# An antibody Fv against a TfoX/Sxy family protein

Let's begin with the surface the antibody covers. On this TfoX/Sxy family protein, it spans two helical stretches and the loops beside them, mixing acidic and polar side chains with a few hydrophobic ones.

Here is the target: MGDLVKLPNIGKKIEEQLEQVGVETPAELAKLGSRKVFERIMTIDETSCINKLYALEGAILGMRWHDLPENEKMALKEYYLSLK

And here is the starting Fv: VH: QVQLQESGPGLVKPSETLSLTCTVSGGSVSEGGYHWGWIRQPPGKGLEWIGSILFSGRTFYNPSLKSRVTISVDTSKNQFSLKMNSMTAADTAVYYCARARMLLGRRGGGRAQIPIDYWGQGTLVTVSS VL: QSALTQPPSVSGAPGQRVAISCTGSSANIESGNGAHWYQQLPRTAPKLLIYGNNKRPSGVPDRFSGSQSGTSASLVITGLQPEDEADYFCQSFDYNLLAFVFGTGTKVTVL

All the structures you'll hear about are models, and the binding effects are predictions drawn from them, not measurements. Numbering runs sequentially along each chain. Antibody residues carry VH or VL, and unprefixed residues belong to the target.

At the outset, VH CDR-H1 and CDR-H2 cover M42, T43 and E46, CDR-H3 lies over Q20, G22 and I44, and VL CDR-L3 meets V21, E39, R40 and T43. Each round makes its substitutions in the reference, the best design so far.

## VH S56Y and VL F93N

I'll flag VH S56Y with VL F93N as probably far looser than the reference. VH S56 only grazes E46, while VL F93 rests against T43. The variant yields no reliable bound model, so crowding by tyrosine and loss of the phenyl ring are both only guesses.

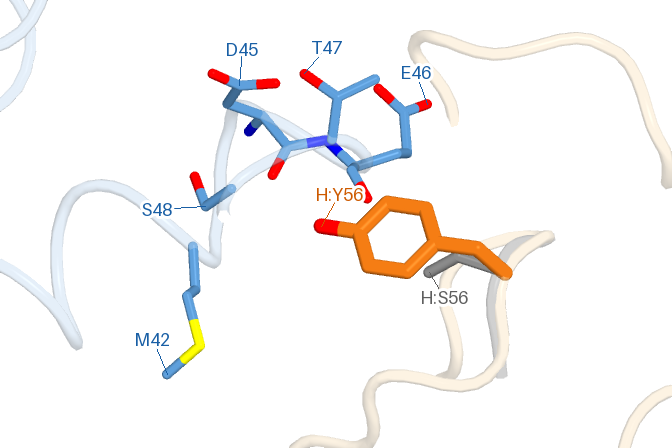
VH S56Y laid onto the reference pose near M42, D45 and E46, with the old side chain gray, the new one orange and target residues blue. The close-ups each come from a single predicted structure, whose polar contacts are dashed; a bond that most other predictions lack is treated as absent in the text.

## VH T59D and VL L98M

Honestly, the VH T59D, VL L98M mutant looks like a step backward in the prediction. Methionine still contacts E39 and R40, as leucine does, but aspartate gives up threonine's faint touch on K84. VL N96 also loses its hydrogen bond to R40, so the longer methionine may disturb its neighbor.

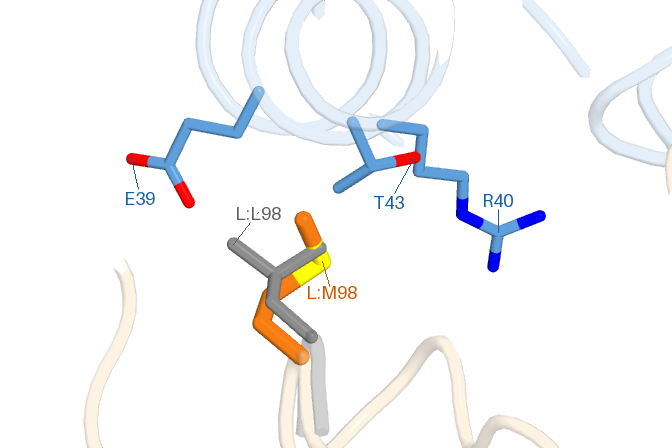
VL L98M beside E39, R40 and T43.

## VH G105P and VH G110L

Against the target, the VH G105P, VH G110L variant is predicted to perform worse than the reference. Proline turns a glancing contact with Q20 into packing and a backbone hydrogen bond. Leucine, like the glycine it replaces, just skims E19 and Q20. These contacts don't explain the decline.

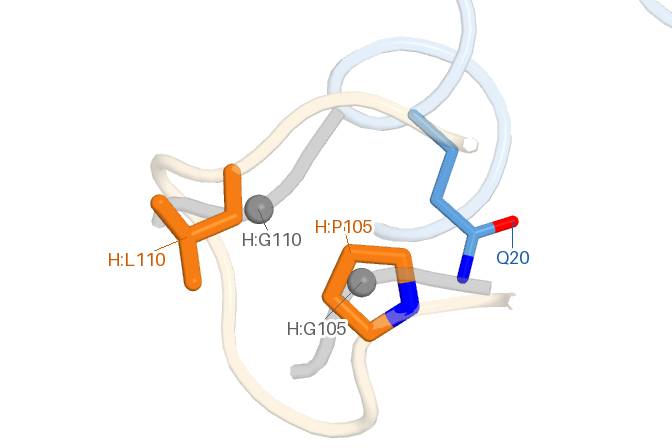
VH G105P and VH G110L near Q20.

## VH G32L and VH R111F

It would seem that VH G32L with VH R111F leaves predicted affinity much lower. In the reference, VH G32 brushes E46 and VH R111 lies against G22. We get no trustworthy pose for the variant, but both substitutions put hydrophobic groups near acidic surface, which may be a poor match.

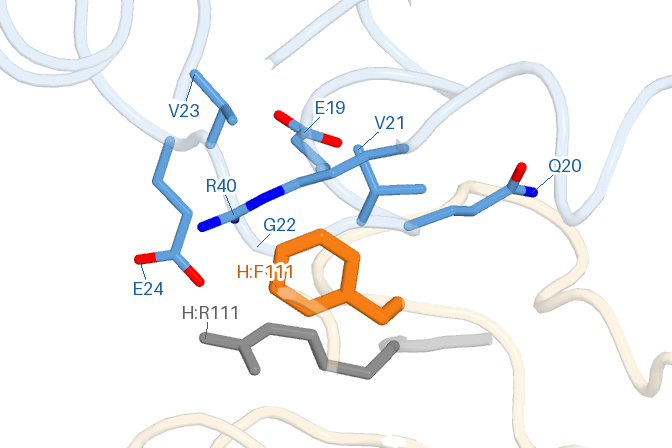
VH R111F laid onto the reference pose near E19, G22 and E24.

## VH L104T and VH G105F

When you put VH L104T and VH G105F into the binder, predicted affinity roughly holds. Threonine keeps leucine's contacts with Q20 and I44. Phenylalanine hydrogen-bonds to Q20 through its backbone, with no packing from the ring. Apparently VH 104 can accept something smaller and more polar, but we keep the reference.

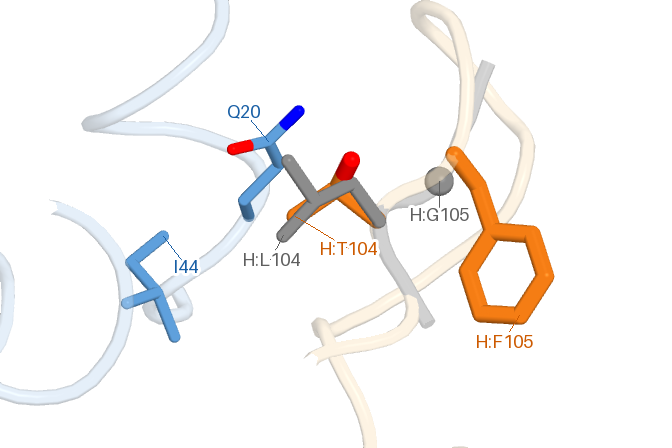
VH L104T and VH G105F beside Q20 and I44.

## VH F60T and VL L98K

With VH F60T and VL L98K, the modelled hold on the target loosens sharply. VH F60 normally covers M42 and T43, and VL L98 covers E39 and R40. No dependable pose emerges. Threonine offers much less hydrophobic surface, and lysine brings positive charge close to R40, so either could be responsible.

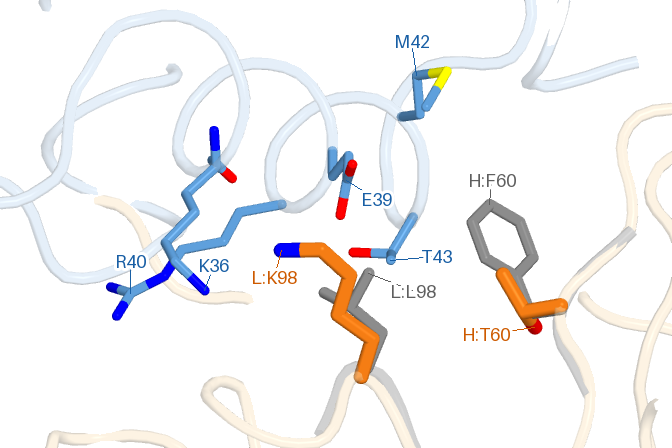
VL L98K and VH F60T laid onto the reference pose near E39, R40, M42 and T43.

## VH M102V and VH G108R

I'll flag VH M102V with VH G108R as probably tighter than the reference. Valine preserves methionine's contact with I44. Where glycine hardly reaches E19, arginine forms salt bridges with E15 and E19 and leans against M1 and E19.

Nearby, VH G109 gains a backbone hydrogen bond to E19. Farther off, VH H35 packs against T43 and VH R58 hydrogen-bonds to Y80. Pairing a positive charge with the acidic helix is the likeliest explanation, though valine may contribute. Both substitutions go forward into the new reference.

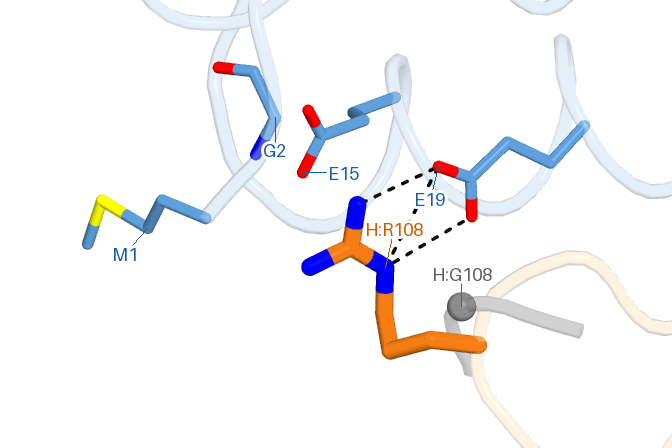
VH G108R with M1, E15 and E19.

## VH L54I and VH R58Y

Honestly, the VH L54I, VH R58Y mutant looks like a big step backward in predicted binding. VH L54 sits against E46, while VH R58 contacts M42 and K84 and hydrogen-bonds to Y80. The variant has no convincing pose. A rigid tyrosine may be unable to reproduce arginine's flexible reach.

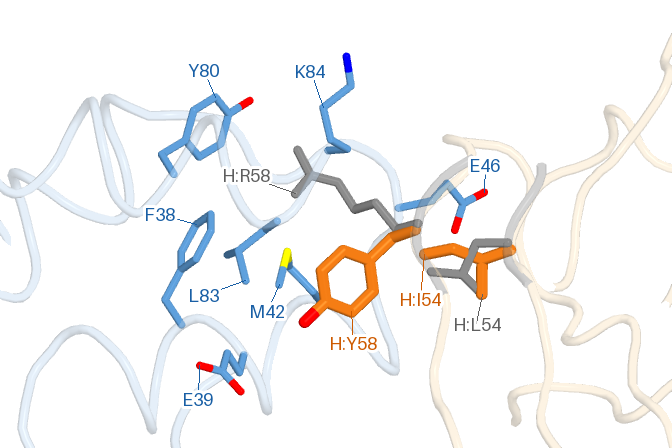
VH R58Y and VH L54I laid onto the reference pose near M42, E46, Y80 and K84.

## VH L54I and VH G109I

Against the target, the VH L54I, VH G109I variant is expected to perform far worse than the reference. Isoleucine at VH 54 still meets E46, but VH 109 loses its backbone hydrogen bond to E19. VH A112 also lets go of Q20, and VL Y95 of I44. The loop may need glycine's flexibility, although VH L54I, now in two poor variants, remains a suspect.

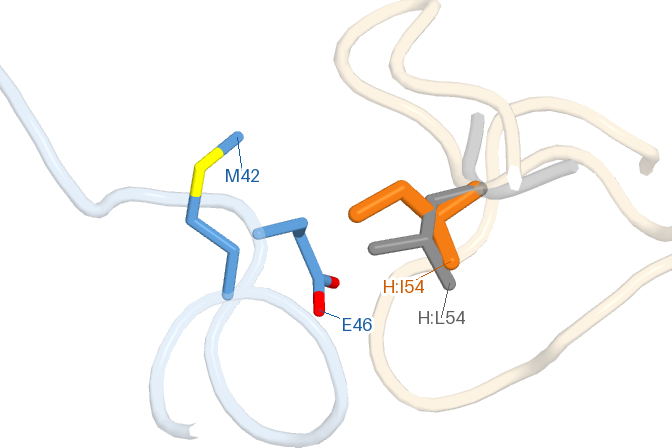
VH L54I beside M42 and E46.

## VH I114R and VL N96R

It would seem that VH I114R with VL N96R leaves computed affinity far lower. VH I114 lightly touches T43 and I44, and VL N96 hydrogen-bonds to R40. Without a credible pose, we can only infer that long, charged side chains sit badly beside hydrophobic I44 or positive R40.

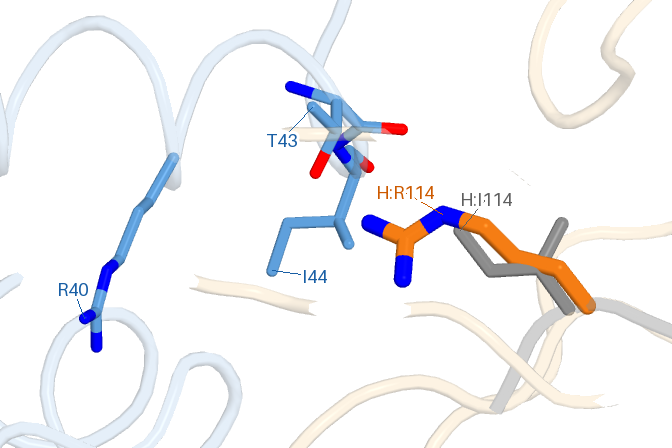
VH I114R laid onto the reference pose near R40, T43 and I44.

## VH H35S and VH F60H

When you put in VH H35S and VH F60H, predicted affinity falls steeply. Serine loses both the packing on T43 and the hydrogen bond to its backbone. The histidine at VH 60 leaves M42 and only grazes T43.

VH G33's hydrogen bond to E46 goes too, as do the contacts of VH A112 and VL Y95 with I44. Weakening the cover around T43 seems to unsettle the wider interface.

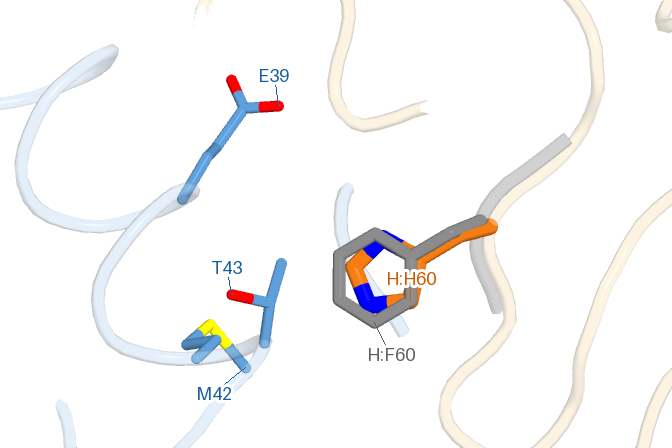
VH F60H near E39, M42 and T43.

## VH E31R and VL N96S

With VH E31R and VL N96S, the predicted hold on the target tightens. Serine keeps asparagine's hydrogen bond to R40, and neither residue at VH 31 makes a lasting contact. The contacts therefore don't explain the gain. Reversing a negative charge may suit this acidic surface at a distance, or serine may simply fit better. The pair joins the reference.

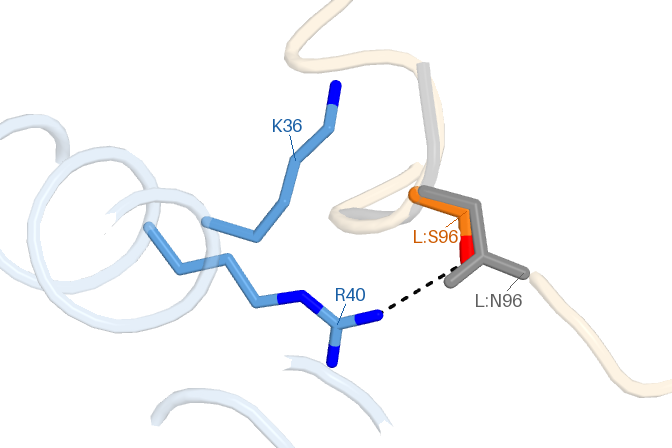
VL N96S beside K36 and R40.

## VH S56Y and VH L104Y

I'll flag VH S56Y with VH L104Y as probably much looser than the reference. Tyrosines replace the serine at the edge of E46 and the leucine against Q20 and I44, and no reliable pose results. Both variants containing VH S56Y behave this way, suggesting limited room there, though neither isolates it.

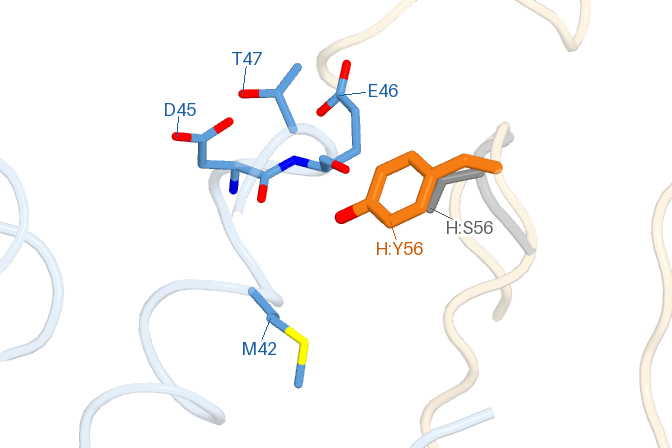
VH S56Y laid onto the reference pose near M42, D45, E46 and T47.

## VH T59E and VL L98H

Honestly, the VH T59E, VL L98H mutant looks like a major step backward in the modelling. VH T59 by now shares a main-chain hydrogen bond with K84, which glutamate loses. Histidine keeps E39 but drops R40, and VL Y95 loses its backbone hydrogen bond to R40.

New contacts from VH S56 to E46 and from VH R58 to Y80 evidently don't compensate. As with aspartate earlier, an acid at VH 59 may be unwelcome near the target's terminal carboxylate.

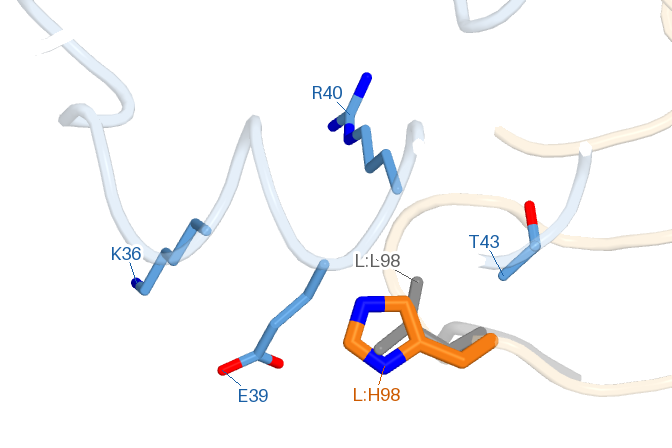
VL L98H beside E39, R40 and T43.

## VH L104K and VH G105P

Against the target, the VH L104K, VH G105P variant is predicted to perform better than the reference. Lysine retains leucine's packing on Q20 and I44 and adds a hydrogen bond to the I44 backbone. That suits a side chain with a hydrocarbon stem and a charged tip.

Proline packs against Q20, replacing a backbone hydrogen bond that glycine makes in this reference. VH A112 also loses a hydrogen bond to Q20, while VH R108 gains packing on E15 and E16. Since the same proline fares worse alongside VH G110L, its partner or its background seems to matter. We carry both substitutions forward.

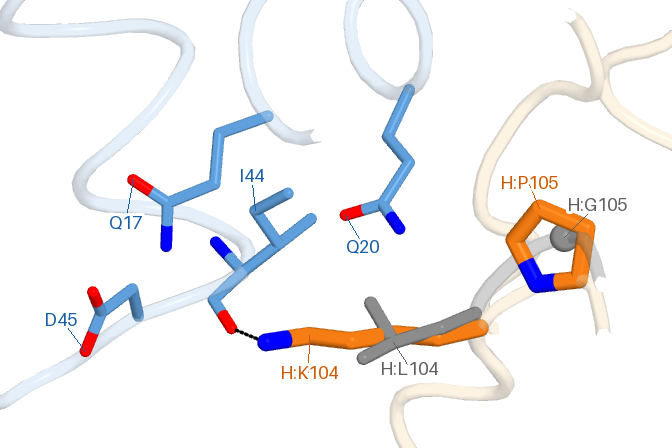
VH L104K and VH G105P with Q17, Q20, I44 and D45.

## VH V102Y and VL Y95V

It would seem that VH V102Y with VL Y95V leaves predicted affinity much lower. The new tyrosine keeps I44 and adds a hydrogen bond to Q20. But valine at VL 95 retains only packing on R40, losing V21, I44 and the backbone hydrogen bond.

VH K104 also loses its Q20 contact and its bond to I44, and VH H35 its packing on T43. Valine is probably too short to span this site, and the new ring may displace its neighbors.

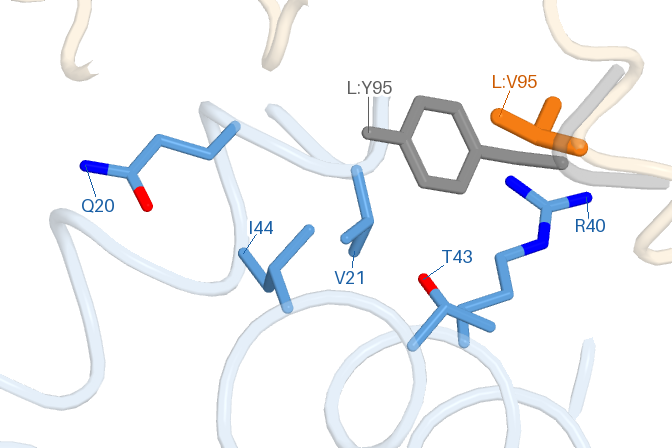
VL Y95V near V21, R40 and I44.

## What the target asks of a binder

The best design combines VH E31R, M102V, L104K, G105P and G108R with VL N96S. It is predicted to bind far better than the starting Fv, with a confidently modelled interface.

Here is its sequence: VH: QVQLQESGPGLVKPSETLSLTCTVSGGSVSRGGYHWGWIRQPPGKGLEWIGSILFSGRTFYNPSLKSRVTISVDTSKNQFSLKMNSMTAADTAVYYCARARVLKPRRRGGRAQIPIDYWGQGTLVTVSS VL: QSALTQPPSVSGAPGQRVAISCTGSSANIESGNGAHWYQQLPRTAPKLLIYGNNKRPSGVPDRFSGSQSGTSASLVITGLQPEDEADYFCQSFDYSLLAFVFGTGTKVTVL

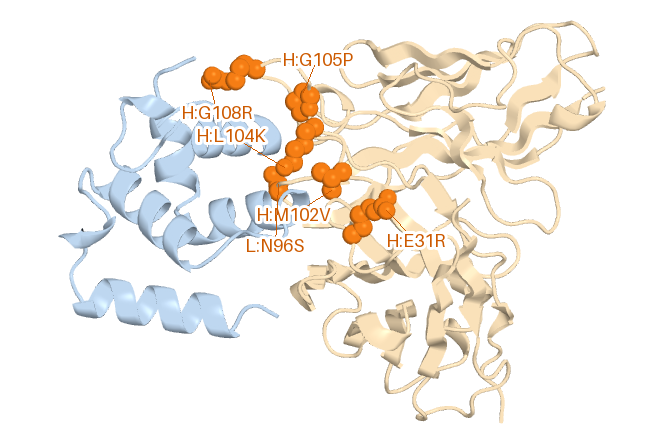
The final complex, with the target pale blue, the binder pale orange and side chains that differ from the start as orange spheres.

So what do the predictions favor? Because substitutions come in pairs, take these as inferences. At the center, they favor rings around M42, T43 and I44, supplied by VH H35, VH F60, VL F93 and VL Y95, with compact VH V102 against I44. Beside R40, they favor leucine at VL 98 and a small hydrogen-bonding residue at VL 96.

Toward the acidic edge, they favor long, positive side chains: VH R108 pairs with E15 and E19, and VH R111 with E24. Between these regions, VH K104 bridges Q20 and I44, with VH P105 alongside. Main-chain hydrogen bonds from VH G33 to E46, VH T59 to K84 and VH G109 to E19 are also worth preserving.

The predictions argue against shrinking the central rings, placing positive charge beside R40 or putting an acid at VH 59. They also discourage disturbing VH L54 and VH R58, or adding bulk at VH 32, 56, 109 and 110, where the best design keeps small residues.